Researcher: How does a nanobody grip a surface that mixes greasy side chains, charged groups and exposed backbone, each needing a different partner? The target is a WYL domain-containing protein from Paenibacillus.

Target sequence: MSVKELEKLIGQVIEIIYEDKSGNITQRRVEVHGIKGGLLRATCLTTGGPRVFRTANILAWRQAKARYAG

Starting nanobody: EVQLVESGGRLVRTGGSLRLSCAASGFISRIYSMGWFRQAPGKEREVVAAINVKRGSKWHADSVKGRFTISRDNAKNTVYLQMNSLKPEDTAVYYCAARAAGDNEWSVYFYWGQGTQVTVSS

Folding the sequences together gives this model.
């Protein structure tokens, strides 16, 4: 994937299915701030705070509408 | 590049069962998750189920939990969606998707199949 394609995700809201270290799998809405070194830096819109997600543990994702609930 | 080919979609009656298949080919060594999405007319595409191809851990959307099961044949790079107790609201085009790493960075980019139609009649 090119840097330009990754840049299109910056500022976008996406929905992710994420598996954490404990094996818990959750569905979350996040606003993307950066993708680098196997890490997705984002604001988790469910909790309202910054969070880092390991991209290898994102099982599925899609683009979502704006940051509001929906 | 990764190519995904879905098959198995057809017309079934309410309460029926159906199994969808998705065969992956191409640069599949970099795939680390696969999943099923669906899109009904006039609705947004939604994630139905996903599987971690290395660990085998699975996730199913609440709307299908207990009725649909994702699985994978490790030897064939094929994922399946077993759909039981089908309802009219399950009518949709079902898409297979795969997530693979990019050359320079881990990627959130998906590869998509062309879709297979599932229609559930009353």
């Amino acid at each position: 994937m090119s840097v330009k394609e990754l840049e299109k995700l910056i500022g976008q809201v996406i929905e992710i299915i994420y598996e954490d270290k404990s094996g818990n799998i959750t569905q979350r809405r996040v606003e993307v701030h950066g993708i680098k070194g196997g890490l997705l830096r984002a604001t988790c819109l469910t909790t309202g705070g910054p969070r880092v997600f390991r991209t290898a543990n994102i099982l599925a994702w899609r683009q979502a509408k704006a940051r509001y609930a929906g | 590049e990764v190519q995904l080919v879905e098959s198995g979609g057809r017309l079934v009656r309410t309460g029926g069962s159906l199994r969808l298949s998705c065969a992956a080919s191409g640069f599949i060594s970099r795939i680390y998750s696969m999943g099923w999405f669906r899109q009904a007319p006039g609705k947004e595409r939604e994630v139905v189920a996903a599987i971690n191809v290395k660990r085998g851990s699975k996730w199913h959307a609440d709307s299908v939990k207990g009725r649909f099961t994702i699985s994978r044949d490790n030897a064939k790079n094929t994922v399946y969606l077993q759909m039981n107790s089908l309802k009219p609201e399950d009518t949709a085009v079902y898409y297979c998707a795969a997530r693979a790493a990019g050359d320079n960075e881990w990627s959130v980019y998906f590869y998509w199949g062309q879709g297979t139609q599932v229609t559930v009649s009353s």

Modeller: Numbering runs sequentially along each chain, without an antibody scheme. Initially, the binder's CDR1 meets target A56 and L59, CDR2 surrounds target E19, and CDR3 reaches target M1, A60 and W61. All structures and binding changes here come from computation, not measurement.

Researcher: Could V108M/F110R in CDR3 weaken the interaction?

Modeller: Unlikely; predicted binding stays similar, so the start remains the incumbent. Arginine gives up phenylalanine's contacts with target A60 and W61, while methionine settles against W61, which valine only grazes. That and gains elsewhere, including binder W106 against target L6, may offset the loss.

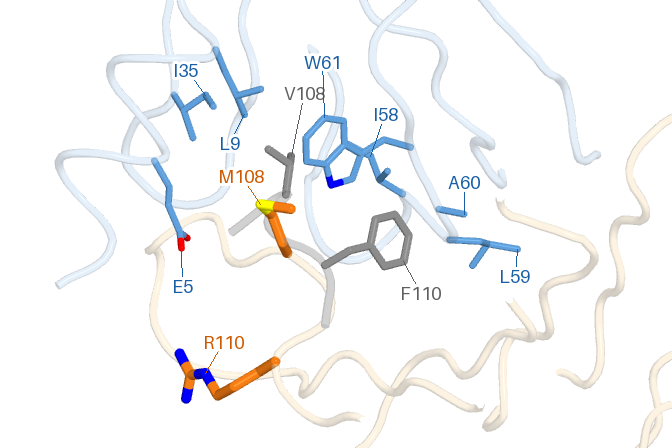
V108M/F110R near target A60 and W61, with old side chains gray, new ones orange and target residues blue. Here and below, any dashes link polar atoms that lie close in one sampled model; the discussion ignores those that don't recur across predictions.

Researcher: Is the R55G variant predicted to bind more strongly?

Modeller: No, it is predicted to bind more weakly. Glycine removes CDR2's salt bridge to target E19 and may loosen the loop; no reliable binding arrangement emerges.

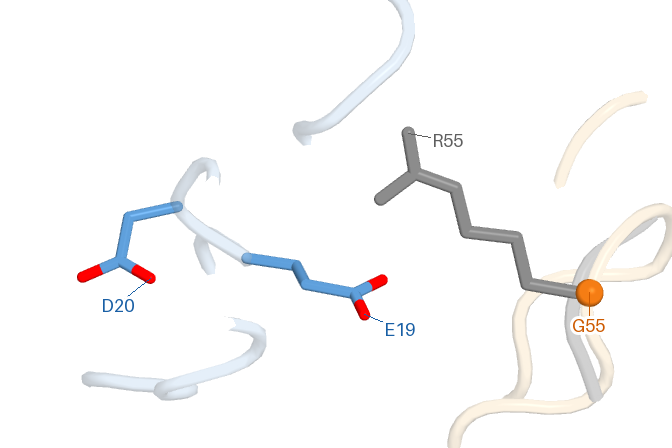
R55G overlaid on the earlier pose, near target E19 and D20.

Researcher: Would ordering R99H/G102W give me a better binder?

Modeller: No, an equivalent one is expected, and the incumbent stays. In CDR3, arginine's hydrogen bonds to the backbone of target T55 and I58 give way to histidine bonding to the L59 backbone and touching A60, plausibly an even trade. Binder position 102 makes no lasting contact either way.

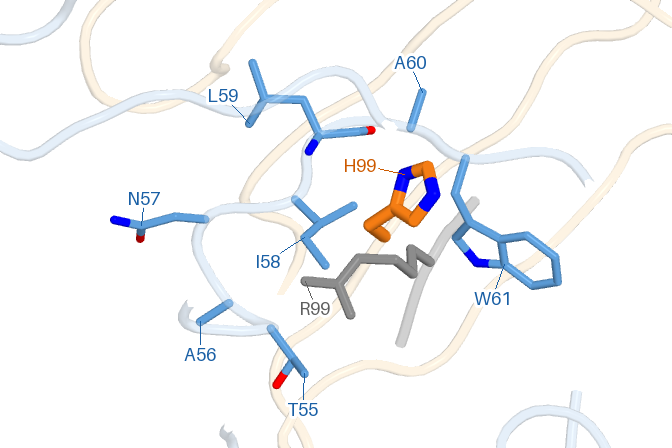
R99H beside target residues T55 through W61.

Researcher: Does Y109K make the association less stable?

Modeller: Yes, modelled stability falls. This CDR3 tyrosine rests against target M1, and with lysine the binder cannot be placed with confidence. The ring may matter in this version of the loop.

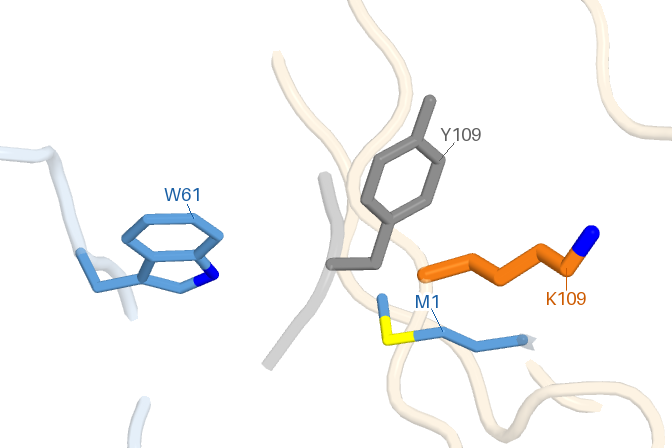
Y109K overlaid on the earlier pose, near target M1 and W61.

Researcher: Could R99G weaken the interaction?

Modeller: Unlikely; it is predicted to strengthen it, and becomes the incumbent. Arginine's bonds to the target backbone disappear, but binder Y32 now bonds to the backbone of target I58 and touches L59, while binder W106 reaches target G37. Removing bulk may let these neighbours settle closer.

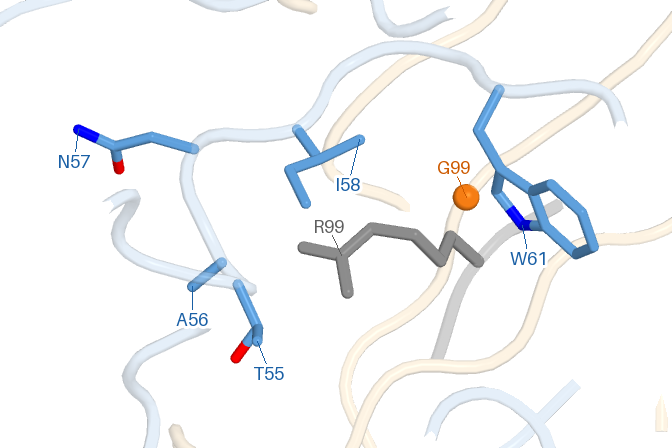
R99G near target T55, A56 and I58.

Researcher: Is adding S33D predicted to tighten binding?

Modeller: No, computed binding is far weaker, with no dependable pose. In CDR1, S33 lies against target L59 and hydrogen-bonds to its backbone. Aspartate probably fits poorly because it brings a charge and lacks serine's donor hydroxyl.

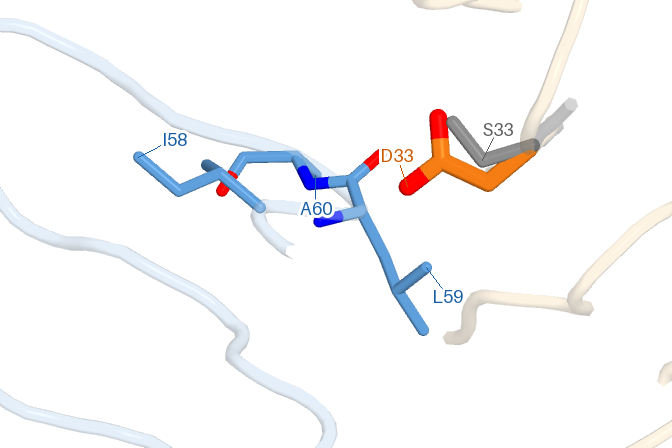
S33D overlaid on the earlier pose, near target I58, L59 and A60.

Researcher: Would R55K/F110L give me a better binder than I have now?

Modeller: Yes, a better one is predicted, and both substitutions carry forward. Lysine loses the salt bridge to target E19. Leucine keeps target W61 but sheds phenylalanine's packing with M1, I58 and A60, and its backbone bond moves from target M1 to K4. Binder F37 and V108 gain contact with target R62 and W61, respectively. Repacking may explain the gain, but neither substitution is isolated.

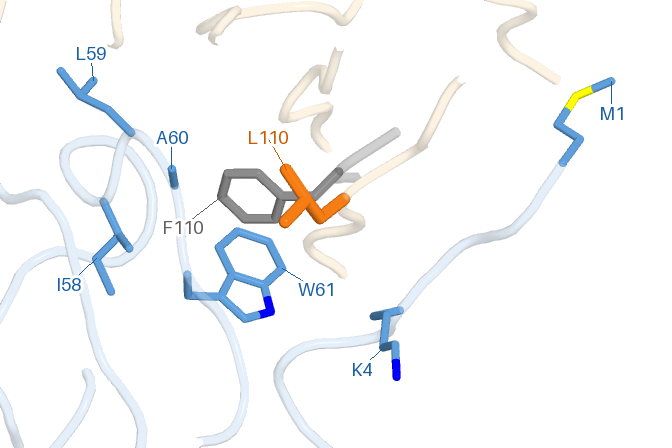
F110L near target M1, K4 and W61.

Researcher: Does L110R make the association less stable?

Modeller: Yes, far less stable in the prediction, which finds no convincing pose. A charged group replaces leucine's nonpolar contact with target W61. The earlier variant tolerates arginine here, perhaps because its M108 helps cover that ring.

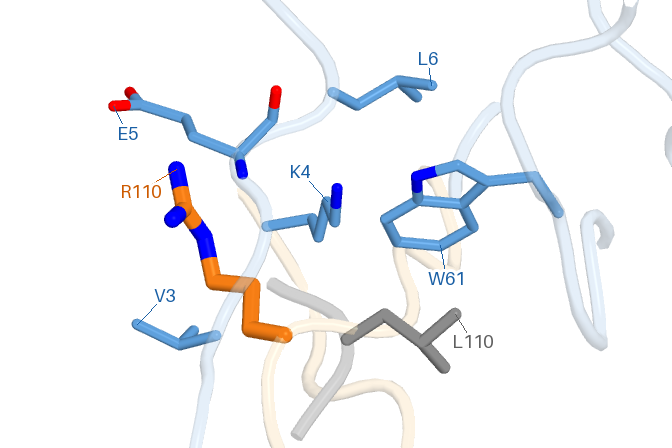
L110R overlaid on the earlier pose, near target K4 and W61.

Researcher: Could the opposite charge, L110E, weaken the interaction?

Modeller: Yes, it is expected to weaken it greatly, leaving the pose uncertain. Glutamate is costly to strip of water, so it probably suits target W61 less than leucine does, even with target K4 nearby.

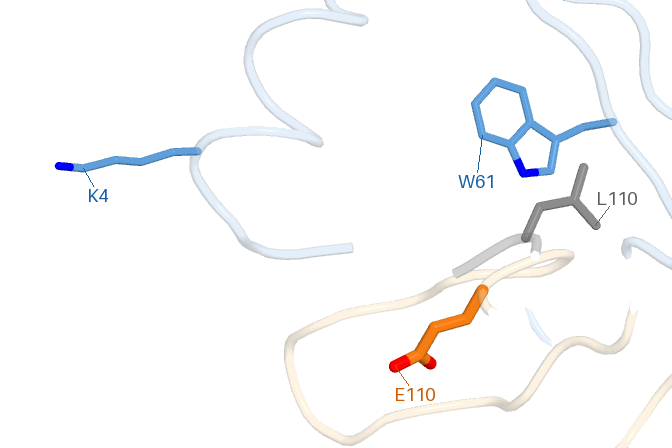
L110E beside target K4 and W61.

Researcher: Is the S33N variant predicted to bind more strongly?

Modeller: No, modelled binding drops sharply and placement is unreliable. Asparagine is neutral, so charge cannot explain both substitutions here. The space where serine meets target L59 probably demands something small.

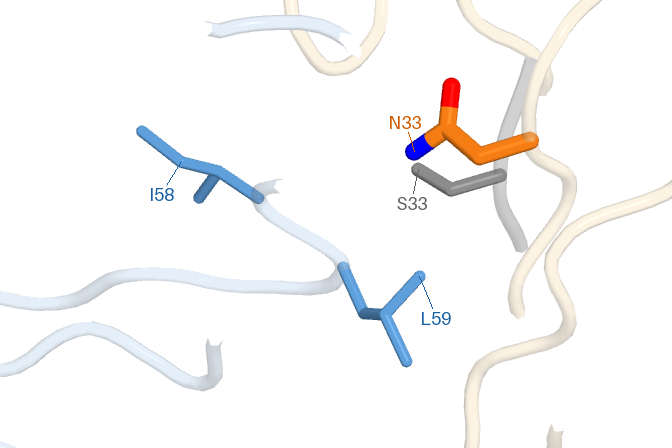
S33N beside target I58 and L59.

Researcher: Would ordering Y32F/W106Y/L110P get me a better binder?

Modeller: No, a far worse one is predicted, without a settled pose. Phenylalanine lacks the hydroxyl that likely bonds to target I58, tyrosine shrinks the ring against target G37, and proline may disrupt the backbone pairing with target K4. Their effects cannot be separated.

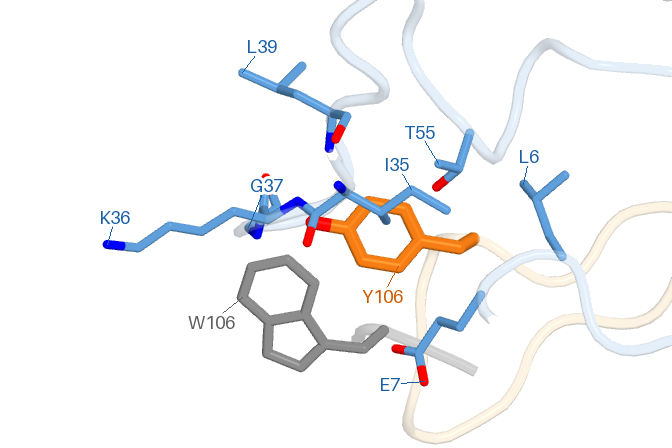
W106Y overlaid on the earlier pose, near target L6, K36 and G37.

Researcher: Does W59N/Y109I destabilize the association?

Modeller: Yes, computed stability falls steeply, and the geometry is unresolved. In CDR2, W59 spans target I17, I25 and Q27, a patch probably too broad for asparagine. Binder Y109, here against target V3 and E5, also loses its ring, so either substitution could contribute.

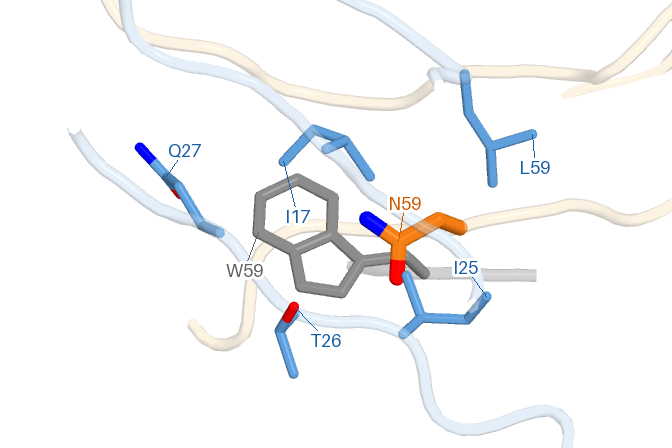
W59N near target I17, I25 and Q27.

Researcher: Could K55R/G99R/V108M weaken the interaction?

Modeller: Unlikely; it is predicted to strengthen it, making this the incumbent. The pose shifts, with binder R55 regaining its salt bridge to target E19 and binder R99 its bonds to the backbone of target T55 and I58, though binder Y32 loses its bond. Where valine meets target L6 and W61, methionine also reaches I35, L40, T55 and I58. Its long, flexible side chain plausibly fills this largely hydrophobic hollow, but the credit belongs to the combination.

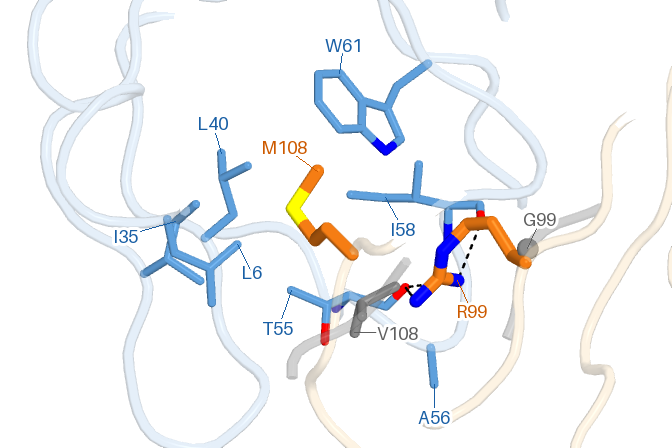
V108M and G99R among target L6, L40, T55, I58 and W61.

Researcher: Is L110E predicted to improve binding in this new setting?

Modeller: No, predicted binding is far weaker. Glutamate still touches target W61 and even hydrogen-bonds to it, but binder F37, A50 and R99 lose contacts with target W61, L59 and T55, respectively. The new bond apparently cannot repay those losses and the cost of placing a charge there.

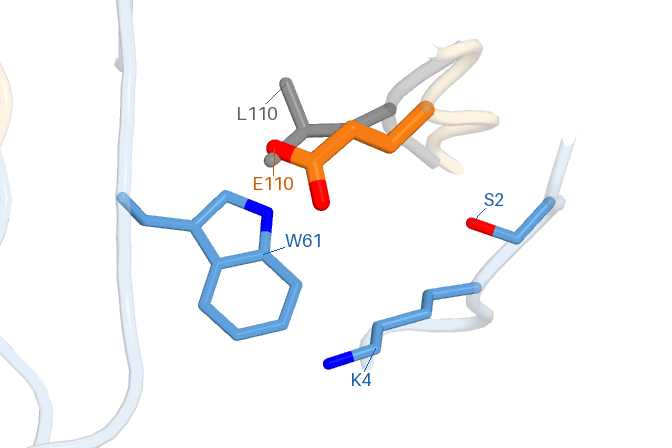
L110E near target S2, K4 and W61.

Researcher: Would W59E give me a better binder?

Modeller: No, a much worse one is expected, with no trustworthy pose. A short, charged side chain replaces the ring covering target I17, I25 and Q27. This lone substitution supports the inference that the patch favors broad nonpolar cover.

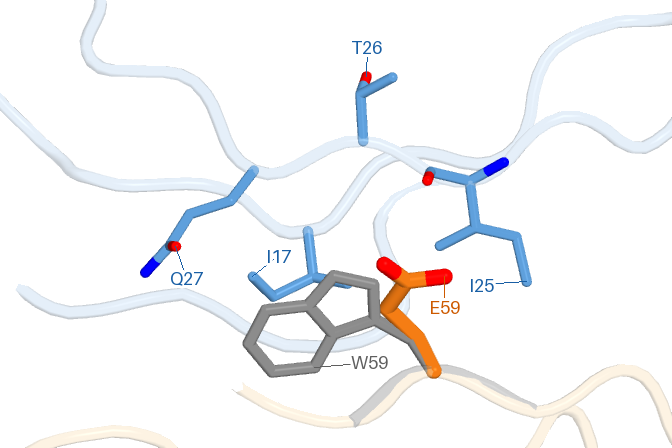
W59E overlaid on the earlier pose, near target I17, I25 and Q27.

Researcher: Does W106G/S107D/M108V make the association less stable?

Modeller: Yes, the modelled association is far less stable. Glycine gives up tryptophan's contacts with target V3, L6 and I35, and valine only brushes target V3 and T55. Binder position 107 stays essentially clear of the target. Framework F37 loses target A60 and W61, and framework E44 its salt bridge to target R62, suggesting that CDR3's bulk steadies the wider interface.

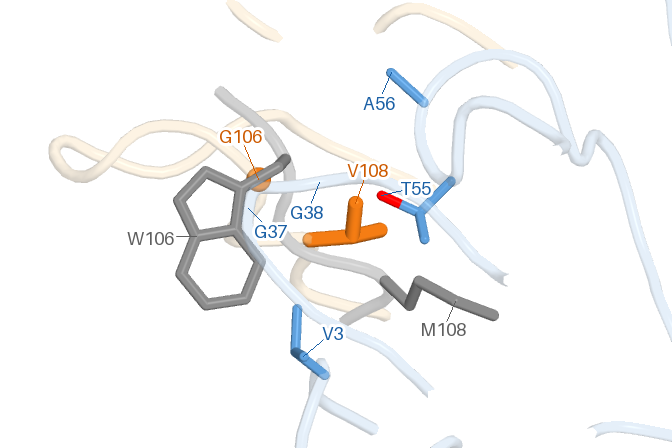
M108V and W106G near target V3, G37 and T55, with the old binder overlaid on the new pose.

Researcher: Could Y109K weaken the interaction for this incumbent?

Modeller: Unlikely; here it is predicted to strengthen it, and it is kept. Lysine only skims target M1, where tyrosine rests against it, while binder M108 gains target M1 and L9. Removing the ring may let methionine settle further in, an option missing from the earlier Y109K variant, which has valine at 108.

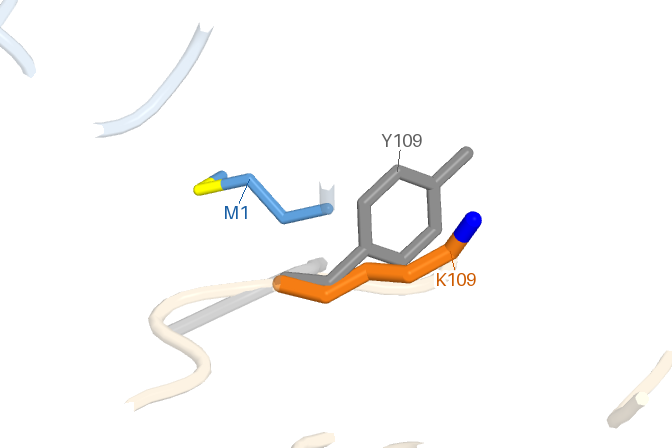
Y109K beside target M1.

Researcher: Which design comes out best overall?

Modeller: That one, with a confidently modelled interface and far better predicted binding than the start. Its net substitutions are V108M/Y109K/F110L.

Final sequence: EVQLVESGGRLVRTGGSLRLSCAASGFISRIYSMGWFRQAPGKEREVVAAINVKRGSKWHADSVKGRFTISRDNAKNTVYLQMNSLKPEDTAVYYCAARAAGDNEWSMKLYWGQGTQVTVSS

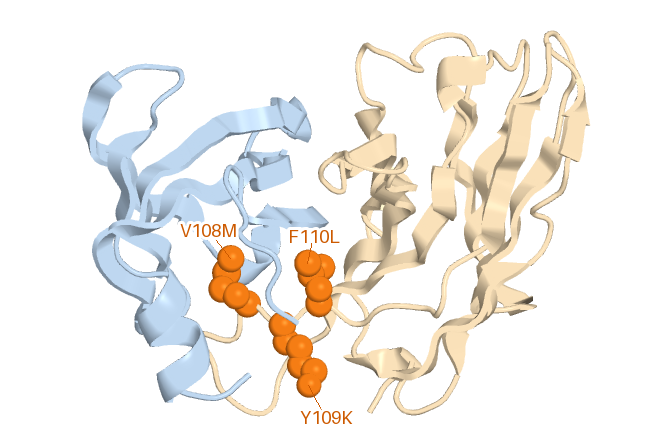
The final complex, with target pale blue, binder pale orange and side chains that differ from the start as orange spheres.

Researcher: What does this target want from a binder?

Modeller: The predictions favor nonpolar cover: binder M108 among target L6, L9, L40 and W61, binder W106 and L110 alongside, and binder W59 over target I17 and I25. They also favor a small hydrogen-bonding serine at binder 33 against target L59, and a long positive side chain at binder 55 near target E19. Binder 99 is permissive, while lysine at 109 helps only in the remodelled CDR3. They argue against aspartate or asparagine at binder 33, glycine at 55, small polar residues at 59, shrinking 106 and 108 together, and replacing L110 with a charge.